User: My target is a DUF551 domain-containing protein from Betaproteobacteria, possibly just one domain of it. Its sequence is: MHLNPLQRLLRWISVEESLPDSDLTVMTFSPVGSDDPVWLGYWDGEFWYSAEGFRIFVTHWMEFPEPPTEASHGA

My starting binder is this nanobody: QVQLQESGGGLVQPGGSLRLSCAASGDISSLIIEGWYRQSPGKQRELVATISSRGRTYHVYSVKGRFTISRENAKNAWYLQMNSLKPEDTGVYYCHALDPGAEFSWGQGTQVTVSS

The two are predicted to dock like this:
Amino acid sequence: MHLNPLQRLLRWISVEESLPDSDLTVMTFSPVGSDDPVWLGYWDGEFWYSAEGFRIFVTHWMEFPEPPTEASHGA
Amino acid sequence: QVQLQESGGGLVQPGGSLRLSCAASGDISSLIIEGWYRQSPGKQRELVATISSRGRTYHVYSVKGRFTISRENAKNAWYLQMNSLKPEDTGVYYCHALDPGAEFSWGQGTQVTVSS
Repeated sequence: MHLNPLQRLLRWISVEESLPDSDLTVMTFSPVGSDDPVWLGYWDGEFWYSAEGFRIFVTHWMEFPEPPTEASHGA
Repeated sequence: QVQLQESGGGLVQPGGSLRLSCAASGDISSLIIEGWYRQSPGKQRELVATISSRGRTYHVYSVKGRFTISRENAKNAWYLQMNSLKPEDTGVYYCHALDPGAEFSWGQGTQVTVSS
């Protein structure tokens, strides 16, 4: 799979800049050799893990987005 | 950004089954991930299941073994087969997808009610 790196970098947070709260499931970017470089994972305070529970190498992450709030006409 | 529409919700007794469908307005073969969230009464939304373009799946612990996400590129759709339903599965289920432009698309939600 090929992602547009500029669009991804504008939304992704580098693990070198900050880390998510411990044990929060987030979206992860794992650039090296992976069949699914964008997946789900978590930071446990010490290491990154995939949502399935095995150790992964993560360079970037982002929180799961929330659904957009439906716009209300007349609000 | 693709348009998404859920179907297949309803009222079912405990132990019953439902199959949710998410229909996309366009070709889903380019989507990065697809999934299902649910909103239970009085709770925050929670991820239920996720599938990648290569067929890798994840299910949250509370539904593992009972729910199965799948996708069907030819129909531009993905599904949530829900078996052995429990009252705590009651909620509004939303499908969603991430496209290559890093934008999420969301459906409007379909109600699932599990009650004796």

Where does it sit?

Expert: It covers a hydrophobic surface made of the target's Met27, Val38, Trp39, Leu40, Phe64 and Pro65, bordered by acidic Asp35, Asp36, Glu52 and Glu66. Numbering runs sequentially along each chain, without an antibody scheme. Every structure and outcome here is computed, with no lab measurement behind it. Each variant is compared with the parent, the best design so far.

User: What consequence do D99L and F104E have for binding?

Expert: Binding is predicted to weaken. In the binder's CDR3, Asp99 has no steady contact, while Phe104 packs against the target's Met27 and Pro65. The variant cannot be placed confidently. A carboxylate probably suits that greasy patch poorly, though the substitutions are not tested separately. The parent stays.

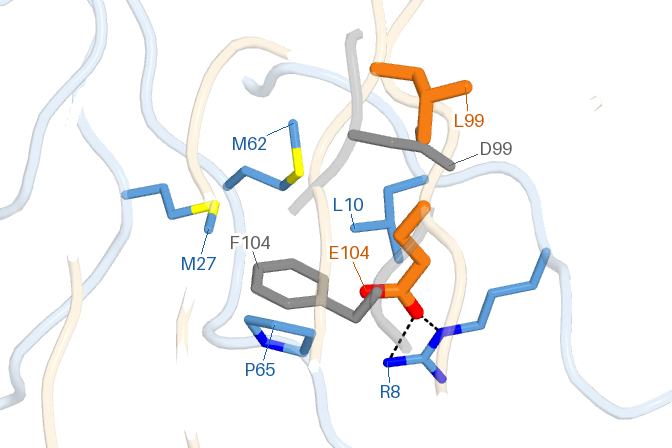
F104E and D99L near the target's Met27 and Pro65, with old side chains gray, new ones orange and target residues blue. Each close-up shows one of several predicted models, with close polar atoms joined by dashes; the discussion ignores those that don't recur across predictions.

User: Would ordering R54S with G101L give me a better binder?

Expert: Yes, a better one is predicted. In CDR2, Arg54 lies against the target's Asp35 and hydrogen-bonds to its backbone; Ser54 bonds to Asp36 instead. A short hydroxyl side chain may fit this acidic loop more neatly. CDR3 position 101 makes no steady contact as glycine or leucine, but an indirect contribution remains possible. Both substitutions enter the parent.

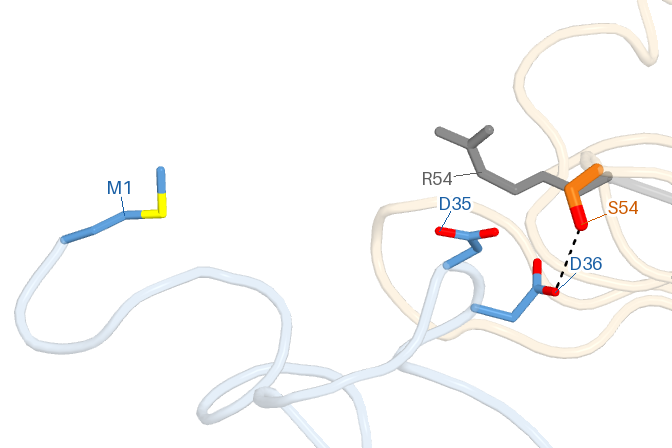
R54S beside the target's Asp35 and Asp36.

User: Assume S52Y, S54I and Y58M are introduced. Is binding predicted to drop?

Expert: Yes, sharply, and no reliable pose emerges. The parent's Ser52 and Ser54 hydrogen-bond to the target's Asp36, and its Tyr58 rests on Trp39, Leu40 and Ala51. Replacing both small serines with bulky residues and removing that ring plausibly disrupts CDR2's polar and hydrophobic fit together.

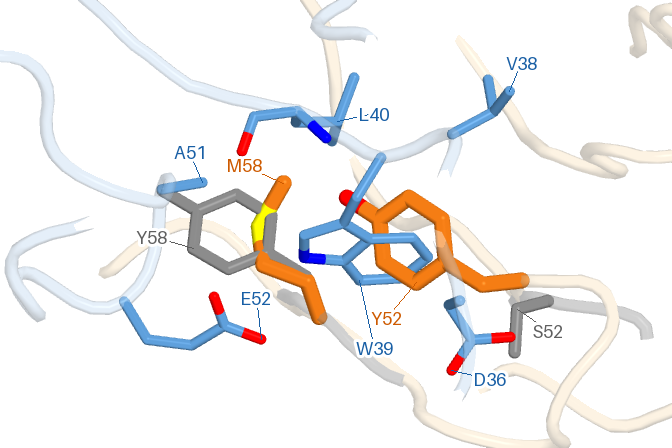
S52Y and Y58M, laid onto the parent's pose, near the target's Asp36, Trp39 and Leu40.

User: What do I32P, R56F and P100T do to binding?

Expert: Predicted binding becomes much weaker, with no trustworthy placement. CDR1's Ile32 packs on the target's Val38. CDR2's Arg56 lies along Asp36 and Trp39 and forms a salt bridge with Glu52, which phenylalanine cannot make. Proline might also distort CDR1. The binder's Pro100 has no stable contact to lose.

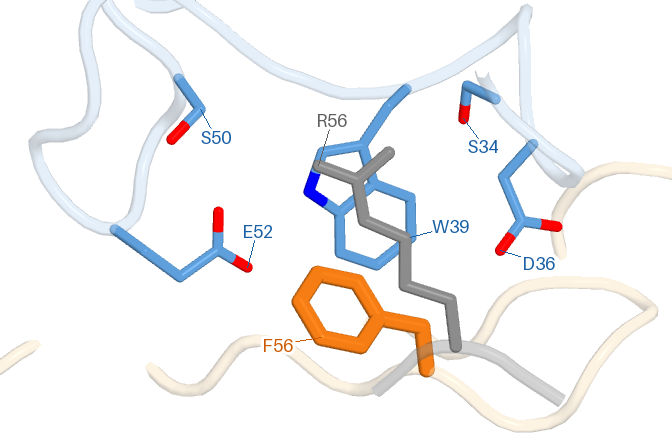
R56F among the target's Asp36, Trp39 and Glu52.

User: Is a variant with S53K, R56W and A102I worth ordering?

Expert: No, it is predicted to be worse. Trp56 packs on the target's Trp39 and Glu52 but lacks arginine's salt bridge. Lys53 bonds to Asp36 through its backbone, where serine only grazes it, and position 102 trades faint contacts for another at Leu9. The binder's His96 and Phe104 also leave the target's Phe64. These losses seem to outweigh the gains.

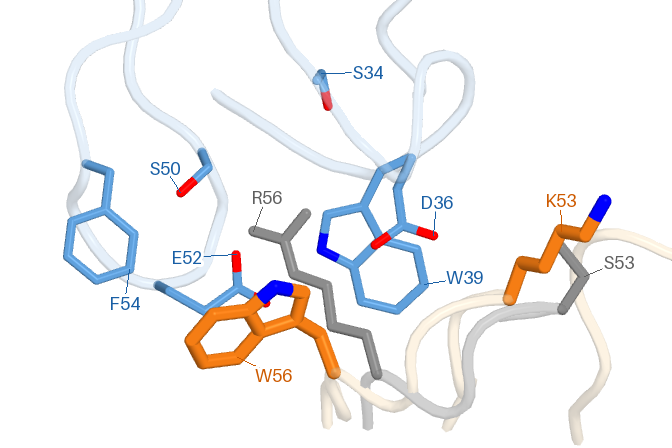
R56W and S53K near the target's Asp36, Trp39 and Glu52.

User: Suppose I make A102V and F104T. Does binding fall?

Expert: Yes, it is predicted to fall. The binder's Ala102 brushes the target's Leu10, Trp12 and Met62, and its Phe104 covers Met27, Phe64 and Pro65. Neither replacement holds a steady contact, and the binder's His96 slips off Phe64. Threonine is probably too short and polar to stand in for the ring.

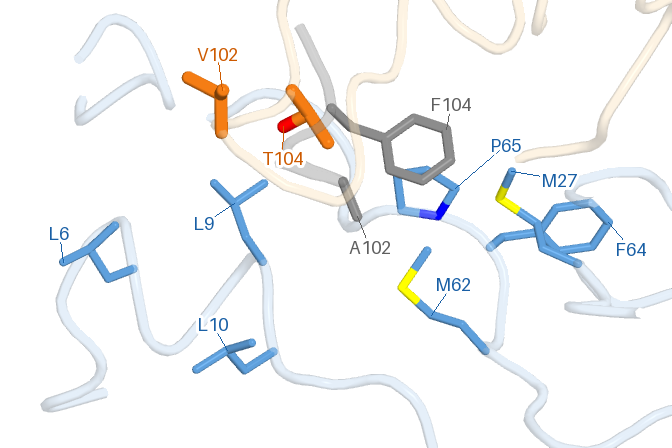
F104T and A102V near the target's Leu10, Met27, Phe64 and Pro65.

User: How do R56Y, T57V and A102I affect binding?

Expert: The prediction is far weaker binding, without a dependable pose. The binder's Thr57 and Ala102 touch the target only lightly, so the clearest loss is the charge that pairs Arg56 with the target's Glu52. That alone may not explain so large a drop.

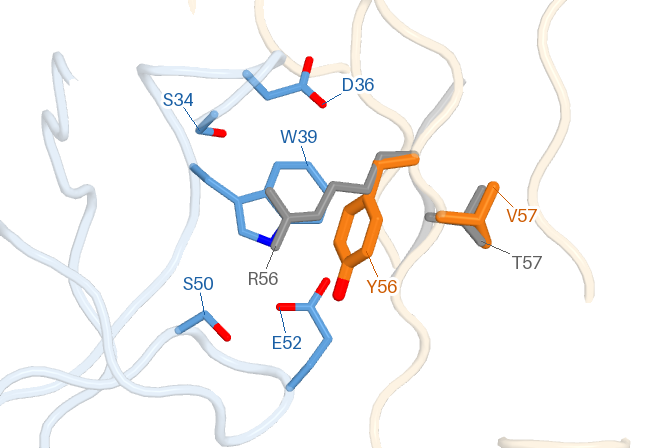
R56Y and T57V, laid onto the parent's pose, by the target's Trp39 and Glu52.

User: Would I32M, S54P and Y58G give me a better binder?

Expert: No, a much worse one is expected, and its position on the target is uncertain. The parent uses these residues to contact the target's Val38, Asp36 and the Trp39 patch, respectively. Proline has no hydroxyl to offer Asp36, and glycine has no side chain to cover Trp39, Leu40 and Ala51, so several losses may add up.

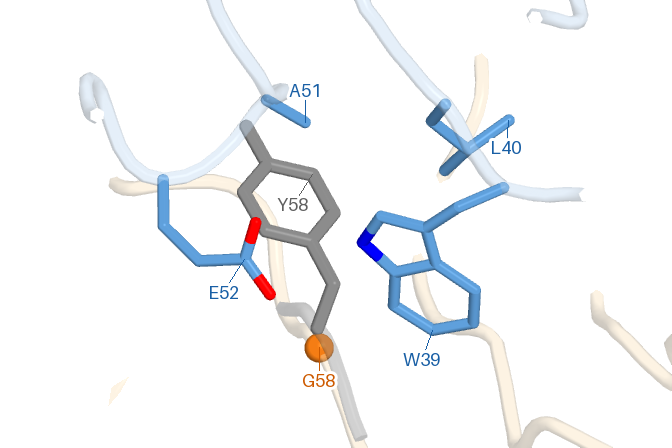
Y58G, laid onto the parent's pose, facing the target's Trp39, Leu40 and Ala51.

User: With R56Y, T57I and H96Y, is binding predicted to drop?

Expert: Yes, it is. Tyr56 packs on the target's Trp39 and Glu52 but gives up the salt bridge and the Asp36 contact. Ile57 stays as peripheral as threonine, and CDR3's Tyr96 meets the target's Phe64 as histidine does. Every variant with an aromatic at 56 has lost, suggesting that the positive charge matters, though each carries other substitutions.

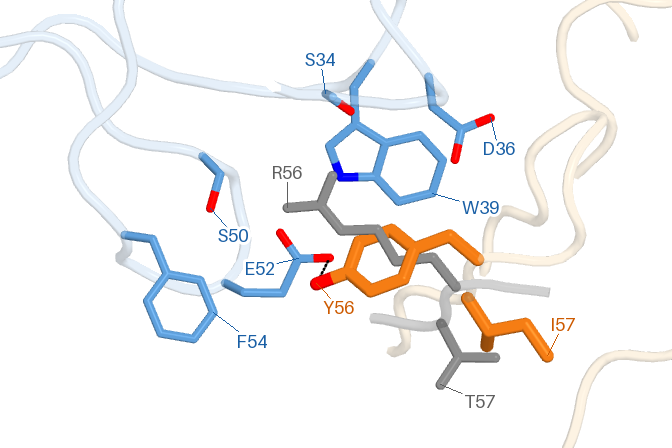
R56Y and T57I near the target's Asp36, Trp39 and Glu52.

User: What follows from S52G, S53G and F104Y?

Expert: Weaker binding is predicted. Gly52 loses serine's hydrogen bond to the target's Asp36 and only skims Trp39, although the binder's backbone at 53 and 54 now bonds to Asp36. Tyr104 keeps the target's Pro65 but leaves Met27 and Phe64, perhaps because its hydroxyl is awkward in a nonpolar space.

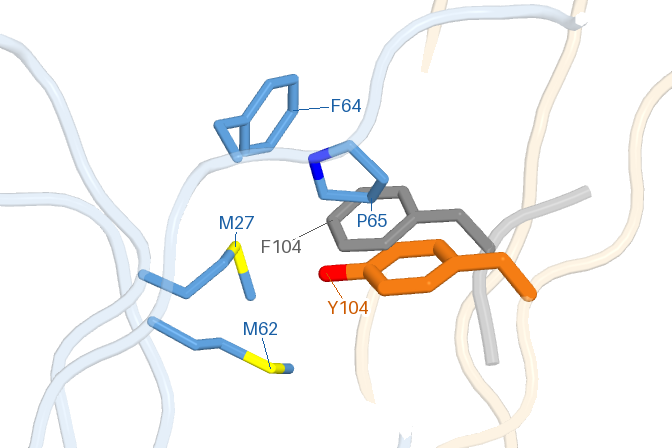
F104Y by the target's Met27, Phe64 and Pro65.

User: Would ordering I33L, S54N and P100L improve on the parent?

Expert: No, the variant is predicted to bind less well. CDR1's Ile33 spans the target's Met27 and Trp39, whereas leucine keeps only Trp39. Asn54 retains a bond to Asp36 and adds one to the Asp35 backbone, and position 100 still has no steady partner. Extra hydrogen bonding does not ensure a gain; isoleucine's shape may matter more.

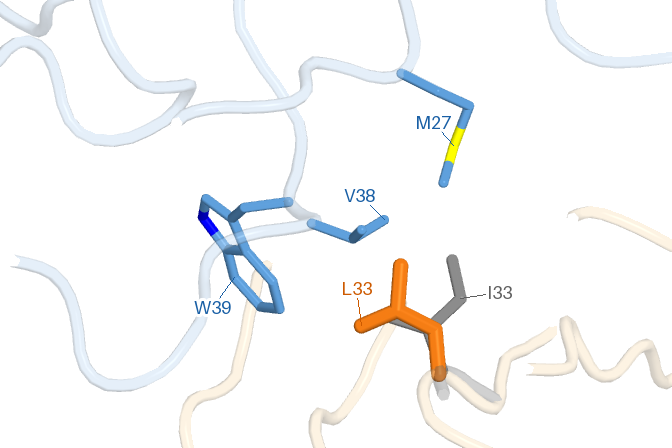
I33L near the target's Met27, Val38 and Trp39.

User: If T50N, Y58K and L101A go in, does binding drop?

Expert: Yes, a drop is predicted. CDR2's Asn50 preserves threonine's packing on the target's Trp39 and Leu40, but Lys58 leaves both and keeps only Ala51. Position 101 remains without a steady contact. Losing tyrosine's flat face is the likeliest cost, despite new CDR2 bonds to the target's Asp36.

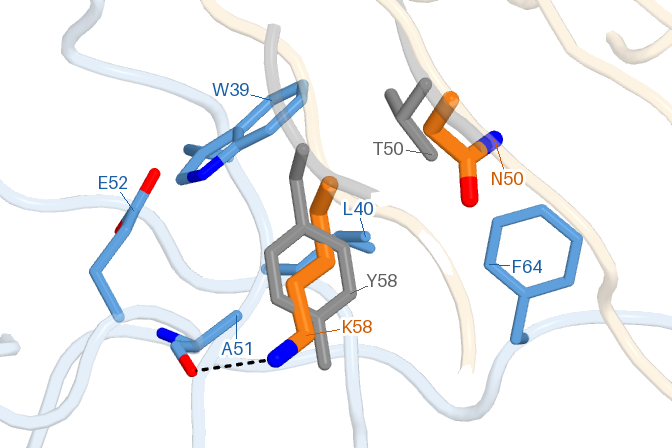
Y58K and T50N against the target's Trp39, Leu40 and Ala51.

User: What consequence do A102V and F104P have?

Expert: Modelled binding becomes weaker. Val102 just grazes the target's Arg8, in place of alanine's light contacts. Pro104 touches Pro65 but cannot reach Met27 and Phe64 as phenylalanine does. Proline is nonpolar, so the position appears to need size as well.

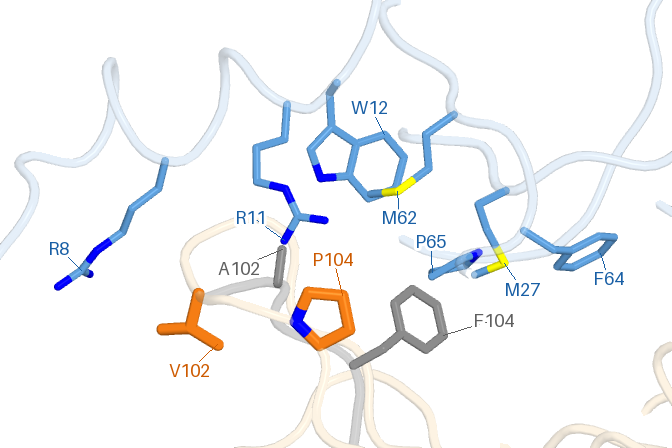
F104P and A102V near the target's Arg8, Met27, Phe64 and Pro65.

User: Would I get a better binder from I51T, H96I and P100R?

Expert: No, a worse one is predicted. The binder's position 51 still brushes the target's Trp39, position 96 still packs on Phe64, and position 100 still has no stable contact. The contacts do not explain this loss.

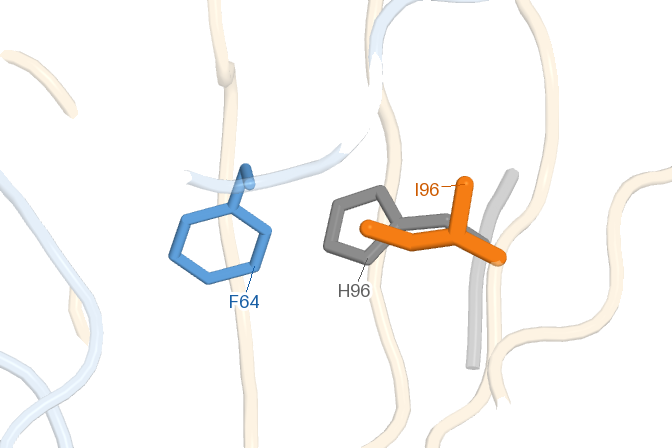
H96I beside the target's Phe64.

User: Assume P100I and F104Y are introduced. Does binding decline?

Expert: Yes, it is predicted to decline. Ile100, like proline, finds no steady partner. Tyr104 again holds the target's Pro65 while losing Met27 and Phe64. Seeing this alongside different substitutions strengthens the inference that even an added hydroxyl spoils the fit.

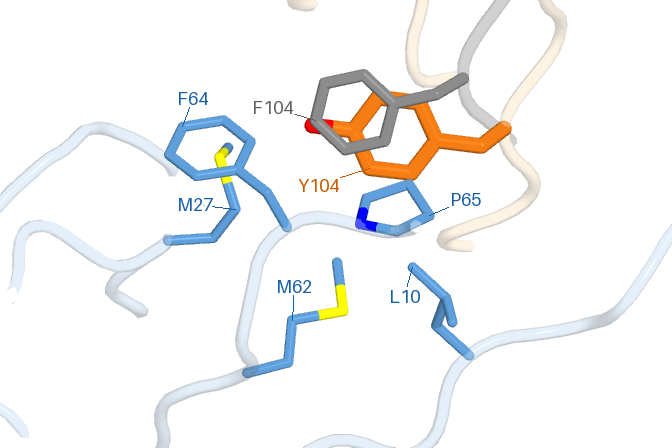
F104Y near the target's Leu10, Met27, Phe64 and Pro65.

User: What do E34M, A102V and E103T do to binding?

Expert: Predicted binding becomes much stronger. Where Ala102 makes only glancing contacts, Val102 packs on the target's Leu10 and Met62 and forms a backbone-to-backbone hydrogen bond with Leu10. Thr103 lightly touches the target's Leu3, Gln7, Arg8 and Leu9, where glutamate has no steady contact. CDR1 position 34 has none before or after. Elsewhere, the binder's Val2 bonds to Gln7, and its Ile33 and Arg45 engage Phe64.

CDR3 appears to pair with the target's N-terminal strand, an arrangement that valine and threonine suit because both favor extended backbones. No substitution can take sole credit, and A102V also appears in losing variants that lack Phe104. All three enter the parent.

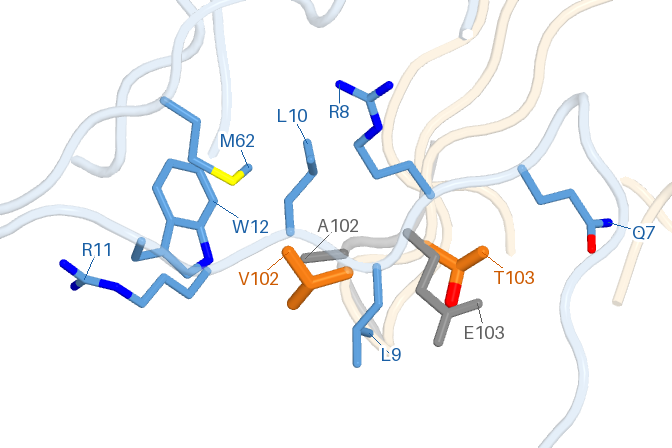
A102V and E103T near the target's Arg8, Leu10 and Met62, with the old binder laid onto the new pose.

User: Would ordering T103D with F104E give me a better binder than I have now?

Expert: No, a far worse one is predicted. The parent's Phe104 now packs on the target's Leu10, Met27, Phe64 and Pro65, and its backbone bonds to that of Arg8. Glu104 gains a salt bridge with Arg11 but keeps only Pro65 of those contacts. Asp103 loses threonine's light touches, and the pose shifts. The new charge pair seems a poor trade for hydrophobic burial and strand pairing.

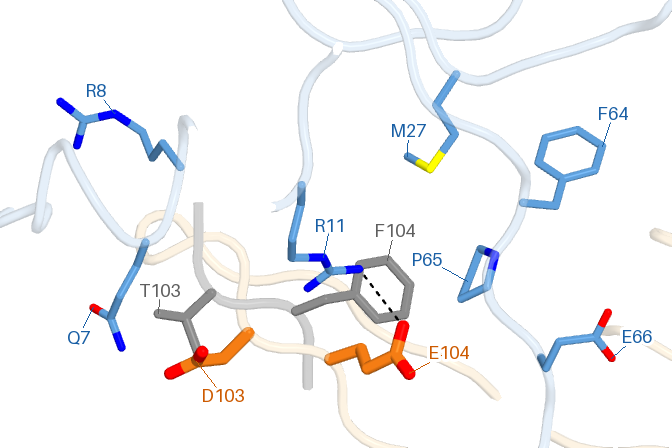
F104E and T103D near the target's Arg8, Arg11, Met27 and Pro65.

User: Suppose L101I, F104V and S105I are introduced. Is binding predicted to drop?

Expert: Yes, steeply. Val104 keeps the backbone bond to the target's Arg8 and the Pro65 contact, but loses Leu10, Met27 and Phe64. Ile101 and Ile105 give up faint contacts with the target's Leu9 and Gln7, respectively, and the binder's Ile33 leaves Met27 and Phe64. The backbone bond apparently cannot compensate for an underfilled hydrophobic patch.

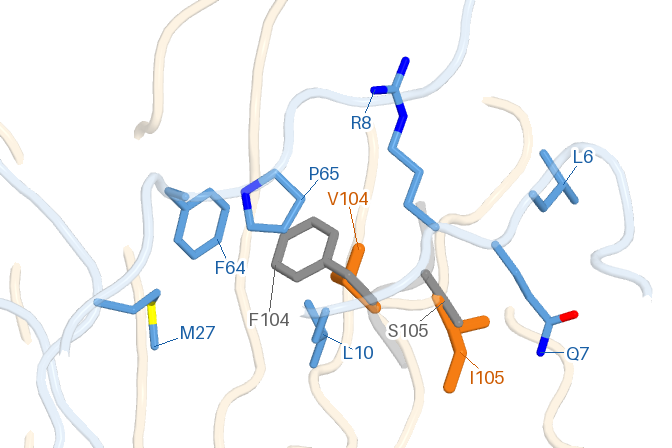
F104V and S105I near the target's Leu6, Arg8, Leu10, Met27 and Phe64.

User: Which design is best overall, and what does this target want?

Expert: The best carries E34M, R54S, G101L, A102V and E103T, and is predicted to bind far better than the start, with a confidently modelled interface. Its sequence is: QVQLQESGGGLVQPGGSLRLSCAASGDISSLIIMGWYRQSPGKQRELVATISSSGRTYHVYSVKGRFTISRENAKNAWYLQMNSLKPEDTGVYYCHALDPLVTFSWGQGTQVTVSS

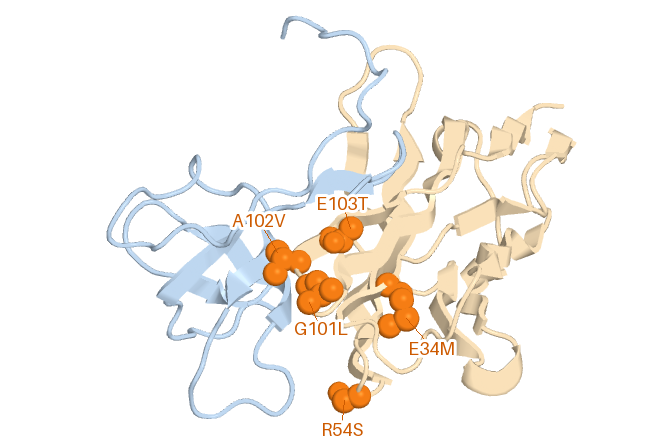
The final complex, with the target pale blue, the binder pale orange and side chains that differ from the start as orange spheres.

The predictions favor a CDR3 that runs along the target's N-terminal strand, with Val102, Thr103 and, at the center, Phe104 against Leu10, Met27, Phe64 and Pro65. The binder's framework extends this surface: Trp106 bonds to the backbones of the target's Leu6 and Pro65, and Arg45 pairs with Glu66.

Around the target's Trp39, they favor the binder's Ile33 and aromatic Tyr58, small hydroxyl side chains at 52 and 54 for Asp36, and positively charged Arg56 for Glu52. They disfavor smaller, acidic or hydroxyl-bearing residues at 104, aromatics at 56, and losing the ring at 58. Since substitutions always come in groups, these preferences remain inferences.